# Shaping a nanobody against Hcp

A tryptophan, the bulkiest of the amino acids, sits on one strand of Hcp in a row with a glutamate and a lysine. Hcp is the tube protein of the type VI secretion system, here from Acidobacteriota, and the binder is a nanobody of 114 residues.

Target: MAKPSVTTVTIDGNKFNAFAVNVALSTVSEVAGMPMMGSLSCNIQVSVDMHDNTNMPFSTLKTLFDLANVVTREKIKDIKVEFWQDDSQQDALCTYAFKGWISHWNTGSGDGANHTLTMSLQPTLDTKNYVDLRMSN

Starting nanobody: QVQLVESGGGLVQAEGSLRLSCLVSGDSFRRAILGWYRQAPGKQREFVARIDSNGNTYYADSVRGRFTISKDNSKKTLYLQMGSLQPEDTAVYYCRLDSLYYYWGQGTQVTVSS

The two are predicted to dock like this:
Amino acid sequence: MAKPSVTTVTIDGNKFNAFAVNVALSTVSEVAGMPMMGSLSCNIQVSVDMHDNTNMPFSTLKTLFDLANVVTREKIKDIKVEFWQDDSQQDALCTYAFKGWISHWNTGSGDGANHTLTMSLQPTLDTKNYVDLRMSN
Amino acid sequence: QVQLVESGGGLVQAEGSLRLSCLVSGDSFRRAILGWYRQAPGKQREFVARIDSNGNTYYADSVRGRFTISKDNSKKTLYLQMGSLQPEDTAVYYCRLDSLYYYWGQGTQVTVSS
């Protein structure tokens, strides 16, 4: 029986494990029911337990915050998201690779719960103005 | 294109020291995660050490305190200083560059005799 997937995210050489990752692709329709040109969007939501120093060391968290707290083109970095077959992290089920940036940074806490970081990763457009996201294994 | 070339392996007596080097060609070196892995005969390849783009280092428990990973950005070279070597450290050691893709070297043999 396969164990629940483990997801590893690497941003600009900073690697951490997330407890949840969601990858969503969307296209806007024109009035005539046709795909609107250039409207493909991708949003990747990443959720991290801020108390889990093994999967998110503070030095990595601080570096990622500094990347999120920048509004220049230097914000765009190499990003990789790996969904593993199991906790051994030997074989990827699938990998998403792209240039992108941290487009949203939200930390929250609640009564009796660990603090959670939620971030959004936004891929850049390629030279044809399409989202440049590649999936592989 | 990225190529990795390991060197520095060999035969060493127990409690000895050895320094592995990995020369990386291509433009990925500075911003990549660089690491060492090893594989003993009949075993799965295992993590030894890695260094991220910020210089943070990570070690497997079996080598912590004995091995030191470092890099020289100007020479595009990754190093593994191995001290207090034991026969259990005998393996083929591989360097790996982790960027958008994984790139592996050919490996270098380390043999620790008792």

All structures and binding outcomes here are computed predictions, not measurements. Numbering runs sequentially along each chain and follows no antibody scheme. Each round applies one or more swaps to the current lead, the best design so far. At first this is the starting nanobody, which has no reliable modelled position on Hcp.

## CDR3 and CDR2

Round 1. Under Y102E, the interface is predicted to become weaker. The swap trades an aromatic ring in CDR3 for a short acidic side chain. Neither version settles on Hcp, so no contact explains the decline.

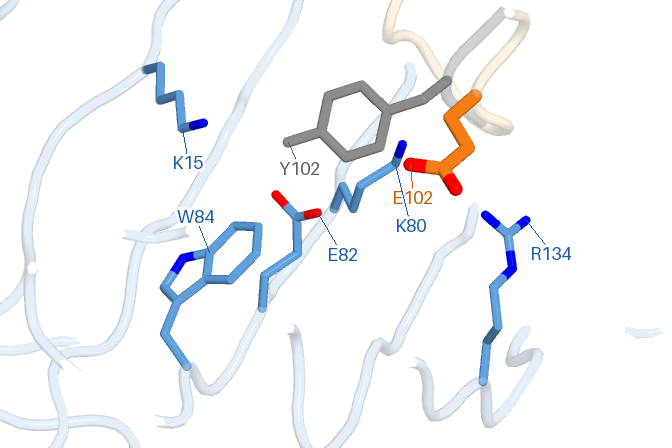
Y102E with target K15, K80, E82 and W84; in close-ups the old side chain is gray, the new one orange and target residues blue. These views use one predicted model apiece and draw its polar contacts as dashes; the discussion ignores those that don't recur across predictions.

Round 2. Against the current lead, N54L + Y102W loses on predicted affinity. A polar CDR2 residue turns hydrophobic and the CDR3 ring grows. The placement stays uncertain, and the effects of the two swaps cannot be separated.

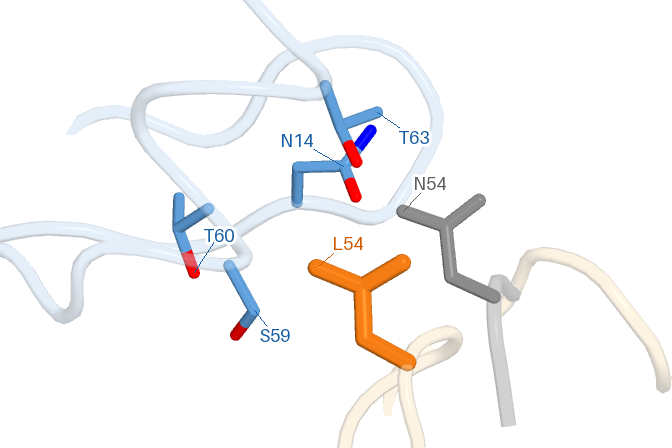
N54L with target N14, S59, T60 and T63.

Round 3. D52Y is predicted to reduce affinity. It replaces a small acid in CDR2 with a large ring, again without yielding a dependable complex to interpret.

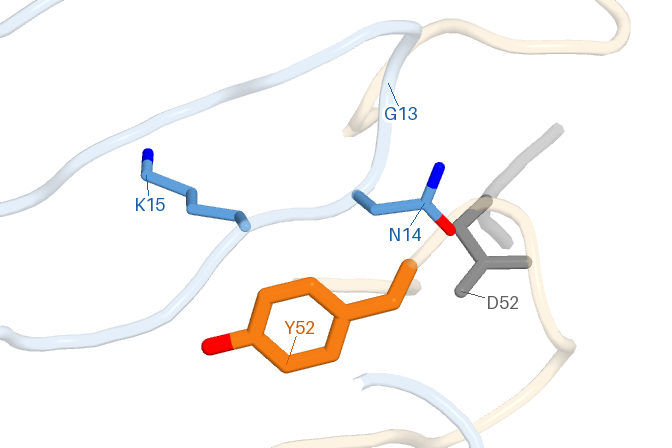
D52Y with target G13, N14 and K15.

Round 4. After S53G + N54G, the binder is expected to lose affinity relative to the current lead. Glycines remove hydrogen-bonding side chains and loosen a loop. Either effect might matter, but the binding position remains unresolved.

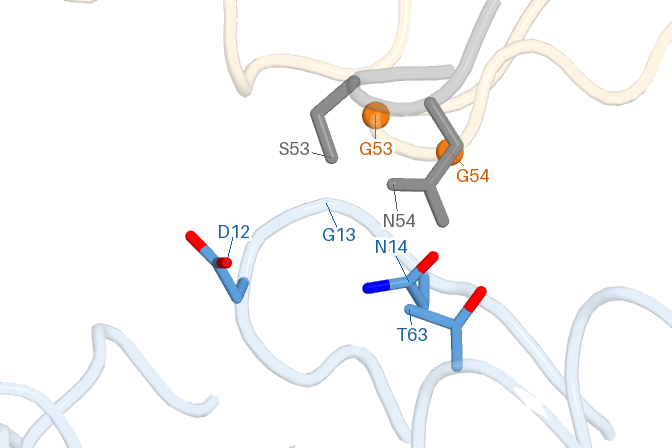
S53G + N54G with target D12, G13, N14 and T63.

## CDR1 and its neighbouring loops

Round 5. Under R31N, the modelled interface becomes far stronger, and this variant is now the current lead. The nanobody takes up a well-defined position, with N31 of CDR1 resting against target D12 and forming a main-chain hydrogen bond to the backbone of target G13.

Charge alone would favor arginine beside an aspartate. A plausible reading is that the shorter asparagine lets the two backbones approach, although the arginine design offers no reliable contacts for comparison.

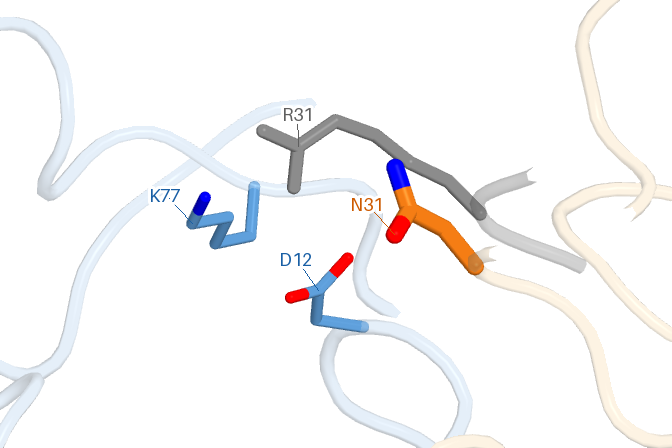
R31N with target D12 and K77.

Round 6. Against the current lead, D98E + Y102H loses heavily on predicted affinity. In the lead, binder D98 forms salt bridges with target K15 and K80, despite lying near the like-charged E82. Binder Y102 hydrogen-bonds to K15 and E82 and leans on the latter.

The variant has no settled position. Glutamate keeps the charge but reaches farther, while histidine is shorter than tyrosine and lacks its hydroxyl. Either could upset this polar network.

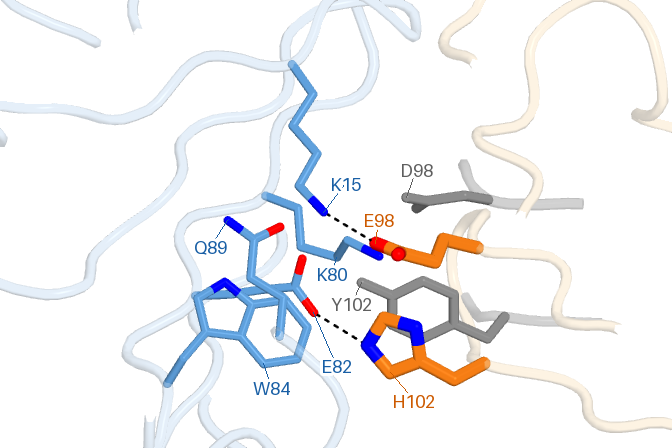
D98E + Y102H with target K15, K80, E82 and W84.

Round 7. D52G is predicted to reduce affinity sharply. Binder D52 only grazes target G13 and T60, yet without it the complex becomes uncertain. Such light contacts do not explain the loss; perhaps glycine leaves CDR2 too flexible.

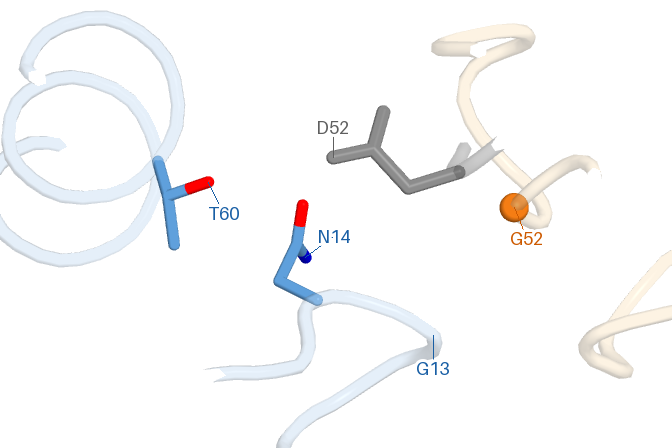
D52G with target G13, N14 and T60.

Round 8. After I33Q, the binder shows a large loss in computed affinity. I33 of CDR1 lies against target G13 and K15, whereas the glutamine variant finds no reliable placement. A branched hydrocarbon probably suits the exposed glycine backbone and the lysine's nonpolar stem better than a flexible amide does.

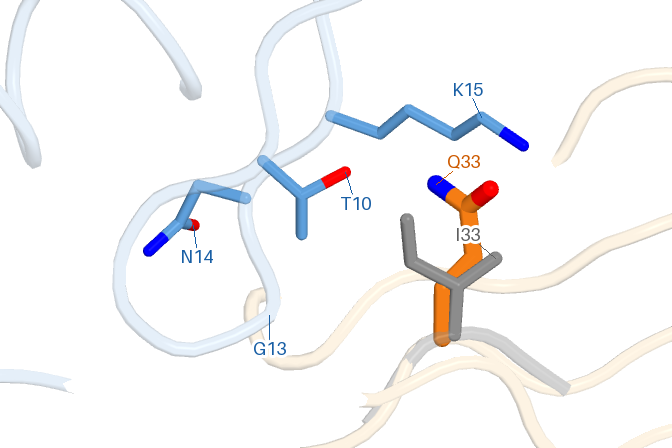
I33Q with target T10, G13, N14 and K15.

Round 9. Under N31Y + I33S, the interface is predicted to become far weaker. The defined complex disappears, and with it the CDR1 contacts to target D12, G13 and K15. Tyrosine may crowd the target's loop, and serine may leave a gap where isoleucine sat, but neither is tested alone.

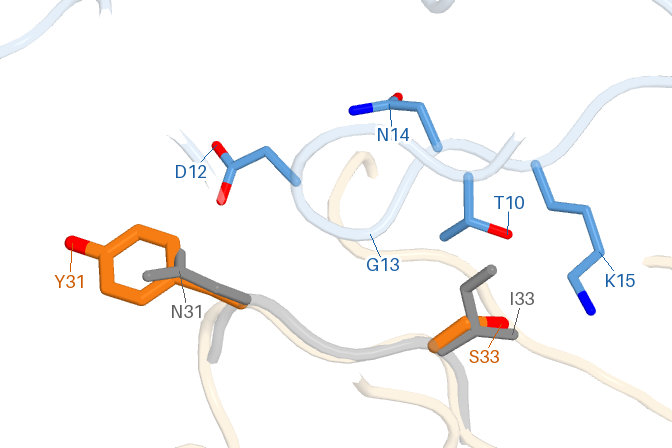
N31Y + I33S, laid onto the earlier design's pose, with target D12, G13 and K15.

Round 10. Against the current lead, D52Y + Y102R loses by a wide margin on predicted affinity. The variant cannot be placed with confidence. Arginine replaces the binder tyrosine that bonded to target K15 and E82, and it could be repelled by K15 even while attracting E82. The bulky ring at binder position 52 may contribute too.

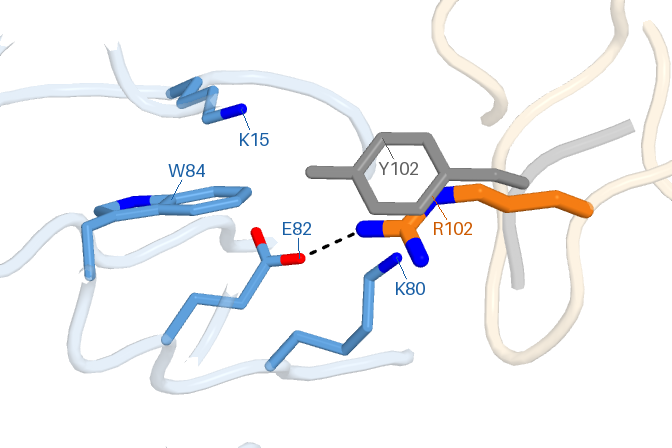
Y102R with target K15, K80, E82 and W84.

## The CDR2 side of the interface

Round 11. D52Q is predicted to enhance affinity and joins the current lead. Where aspartate only brushed target G13 and T60, glutamine lies against target K15. Its extra length and neutral amide seem to fit this spot better. The gain comes despite lost hydrogen bonds from the backbone of binder R45 to target Q90, and from binder N54 to target N14.

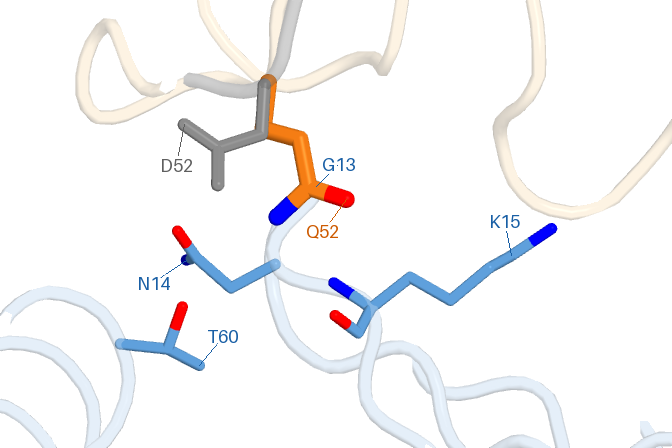
D52Q with target G13, N14, K15 and T60.

Round 12. After A32S + N56Y, the binder gains predicted affinity, and both swaps are carried forward. Binder position 32 makes only glancing contact with target G13, before and after. At binder position 56, hydrogen bonds to target S59 and T60 give way to a tyrosine resting on target P57.

Elsewhere, binder Q52 gains contact with target N14, while binder L100 loses contact with target F98. Aromatic rings often pair well with proline, which makes Y56 an appealing explanation, but the credit belongs to the pair.

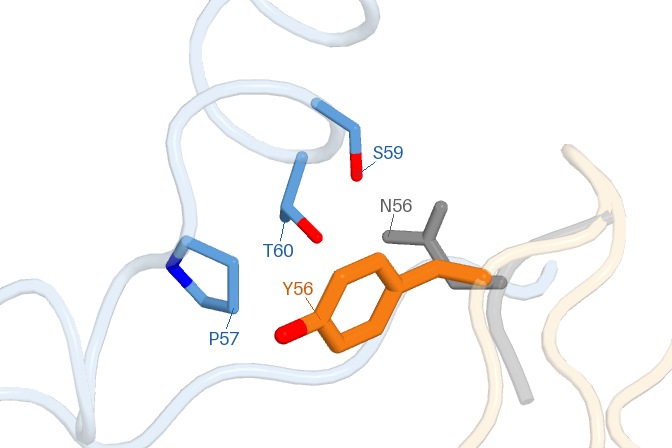
N56Y with target P57, S59 and T60.

Round 13. Under N54F, the modelled interface becomes weaker. Binder N54 hydrogen-bonds to target T63 and the backbone of S59, both helical residues. Phenylalanine presses against target N14 and T63 but cannot make those bonds, and binder S53 also loses its bond to N14. Added surface contact apparently fails to repay the lost polar pairing.

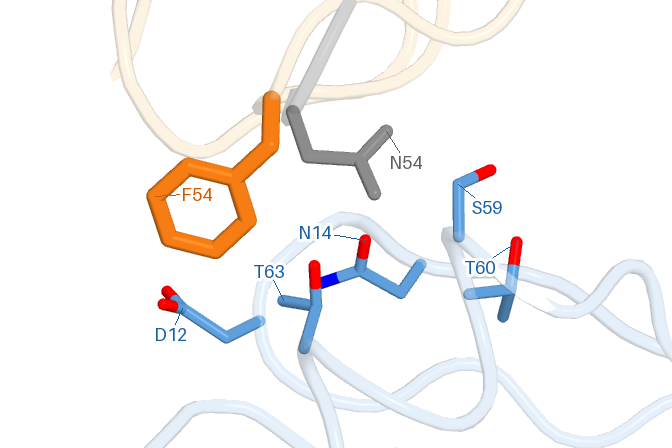
N54F with target N14, S59, T60 and T63.

## Around the target's lysines

Round 14. Against the current lead, I33R loses badly on predicted affinity. The binder isoleucine's fit against target G13 and K15 gives way to an uncertain complex. As with glutamine and serine, a polar residue displaces a hydrophobic one, and here a positive charge beside K15 may add to the cost.

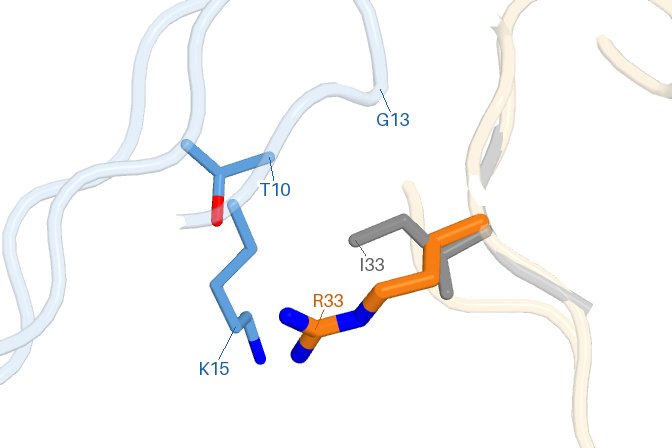
I33R, laid onto the earlier design's pose, with target T10, G13 and K15.

Round 15. Q52D + N54H is predicted to reduce affinity. In the current lead, binder Q52 lies against target N14 and K15 and hydrogen-bonds to the K15 backbone. Aspartate merely skims this region. Binder H54 bonds to target N14 and S59 and nestles against S59, T60 and T63, though the bond to T63 is gone.

Round 11 suggests that giving up glutamine accounts for at least part of the loss. Histidine's own effect is unknown.

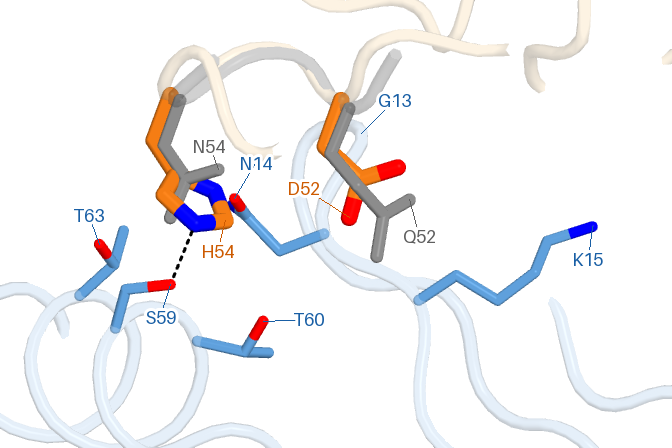
Q52D + N54H with target N14, K15, S59, T60 and T63.

Round 16. After Q52Y + L100F, the binder shows a steep loss in computed affinity. Binder Y52 makes only faint contact with target G13, N14 and K15, and lacks glutamine's hydrogen bond. In CDR3, F100 keeps leucine's contacts with target D78 and A97 and adds target F98.

Binder N54 gains a bond to target N14, but binder N31 slips off target D12. The loosening around the target's loop may outweigh the new contacts, though neither swap is isolated.

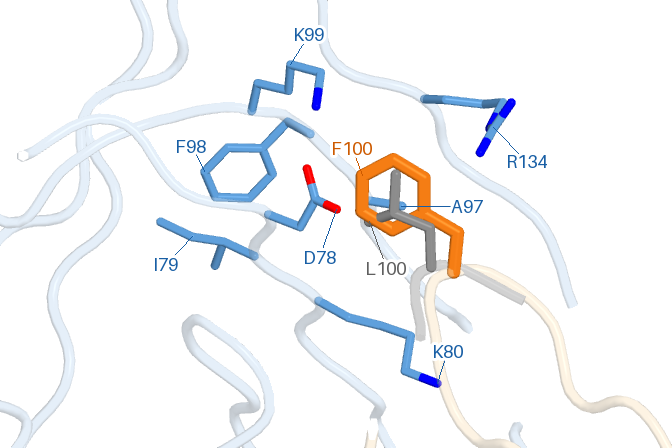
L100F with target D78, K80, A97 and F98.

Round 17. Under S99N + L100K, the interface is predicted to become far weaker. Binder position 99 keeps its main-chain hydrogen bond to target K80, and binder N54 gains a bond to target N14. Binder K100 still touches target A97 but loses leucine's contact with target D78, and no salt bridge replaces it. A charged side chain near K80 may be costly, although N99 could share the blame.

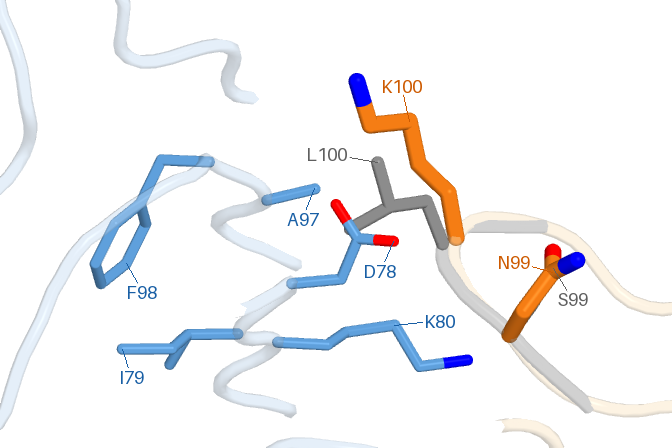
S99N + L100K with target D78, K80, A97 and F98.

## What Hcp asks of a binder

The best design is the lead from round 12, carrying R31N + A32S + D52Q + N56Y. It has a confidently modelled interface and is predicted to bind far better than the starting nanobody.

Final nanobody: QVQLVESGGGLVQAEGSLRLSCLVSGDSFRNSILGWYRQAPGKQREFVARIQSNGYTYYADSVRGRFTISKDNSKKTLYLQMGSLQPEDTAVYYCRLDSLYYYWGQGTQVTVSS

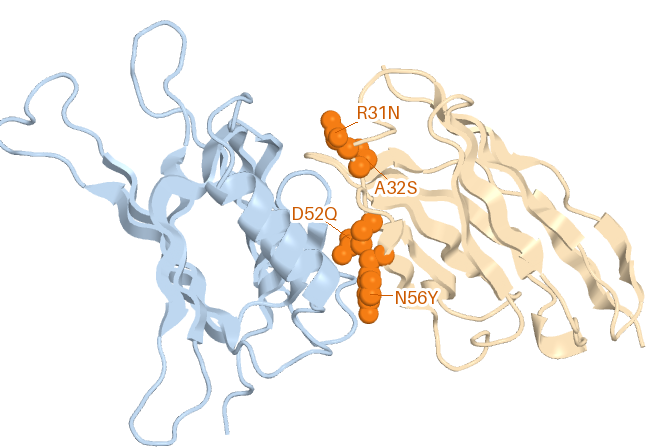
The final complex, with the target pale blue, the binder pale orange and side chains that differ from the start as orange spheres.

Along target residues 12 to 15, the predictions favor a close fit to the backbone. Binder N31 and S53 hydrogen-bond to this stretch, hydrophobic I33 covers G13 and K15, and neutral Q52 reaches N14 and K15. Near the target's helix, they favor a hydrogen-bonding residue such as N54, with aromatic Y56 against target P57, a swap tested only alongside A32S.

At target K15, K80 and E82, the favored CDR3 keeps the short acid D98 and the hydroxyl-bearing ring of Y102. Binder S99 bonds to K80 through its backbone, and nonpolar L100 rests on target D78 and A97. These preferences are less certain, because they rest on paired swaps or on designs without a settled position.

The predictions disfavor arginine at binder position 31, polar or charged replacements for I33, glycine or tyrosine at 52, and phenylalanine at 54. Extra bulk or positive charge near the target's lysines also calls for caution.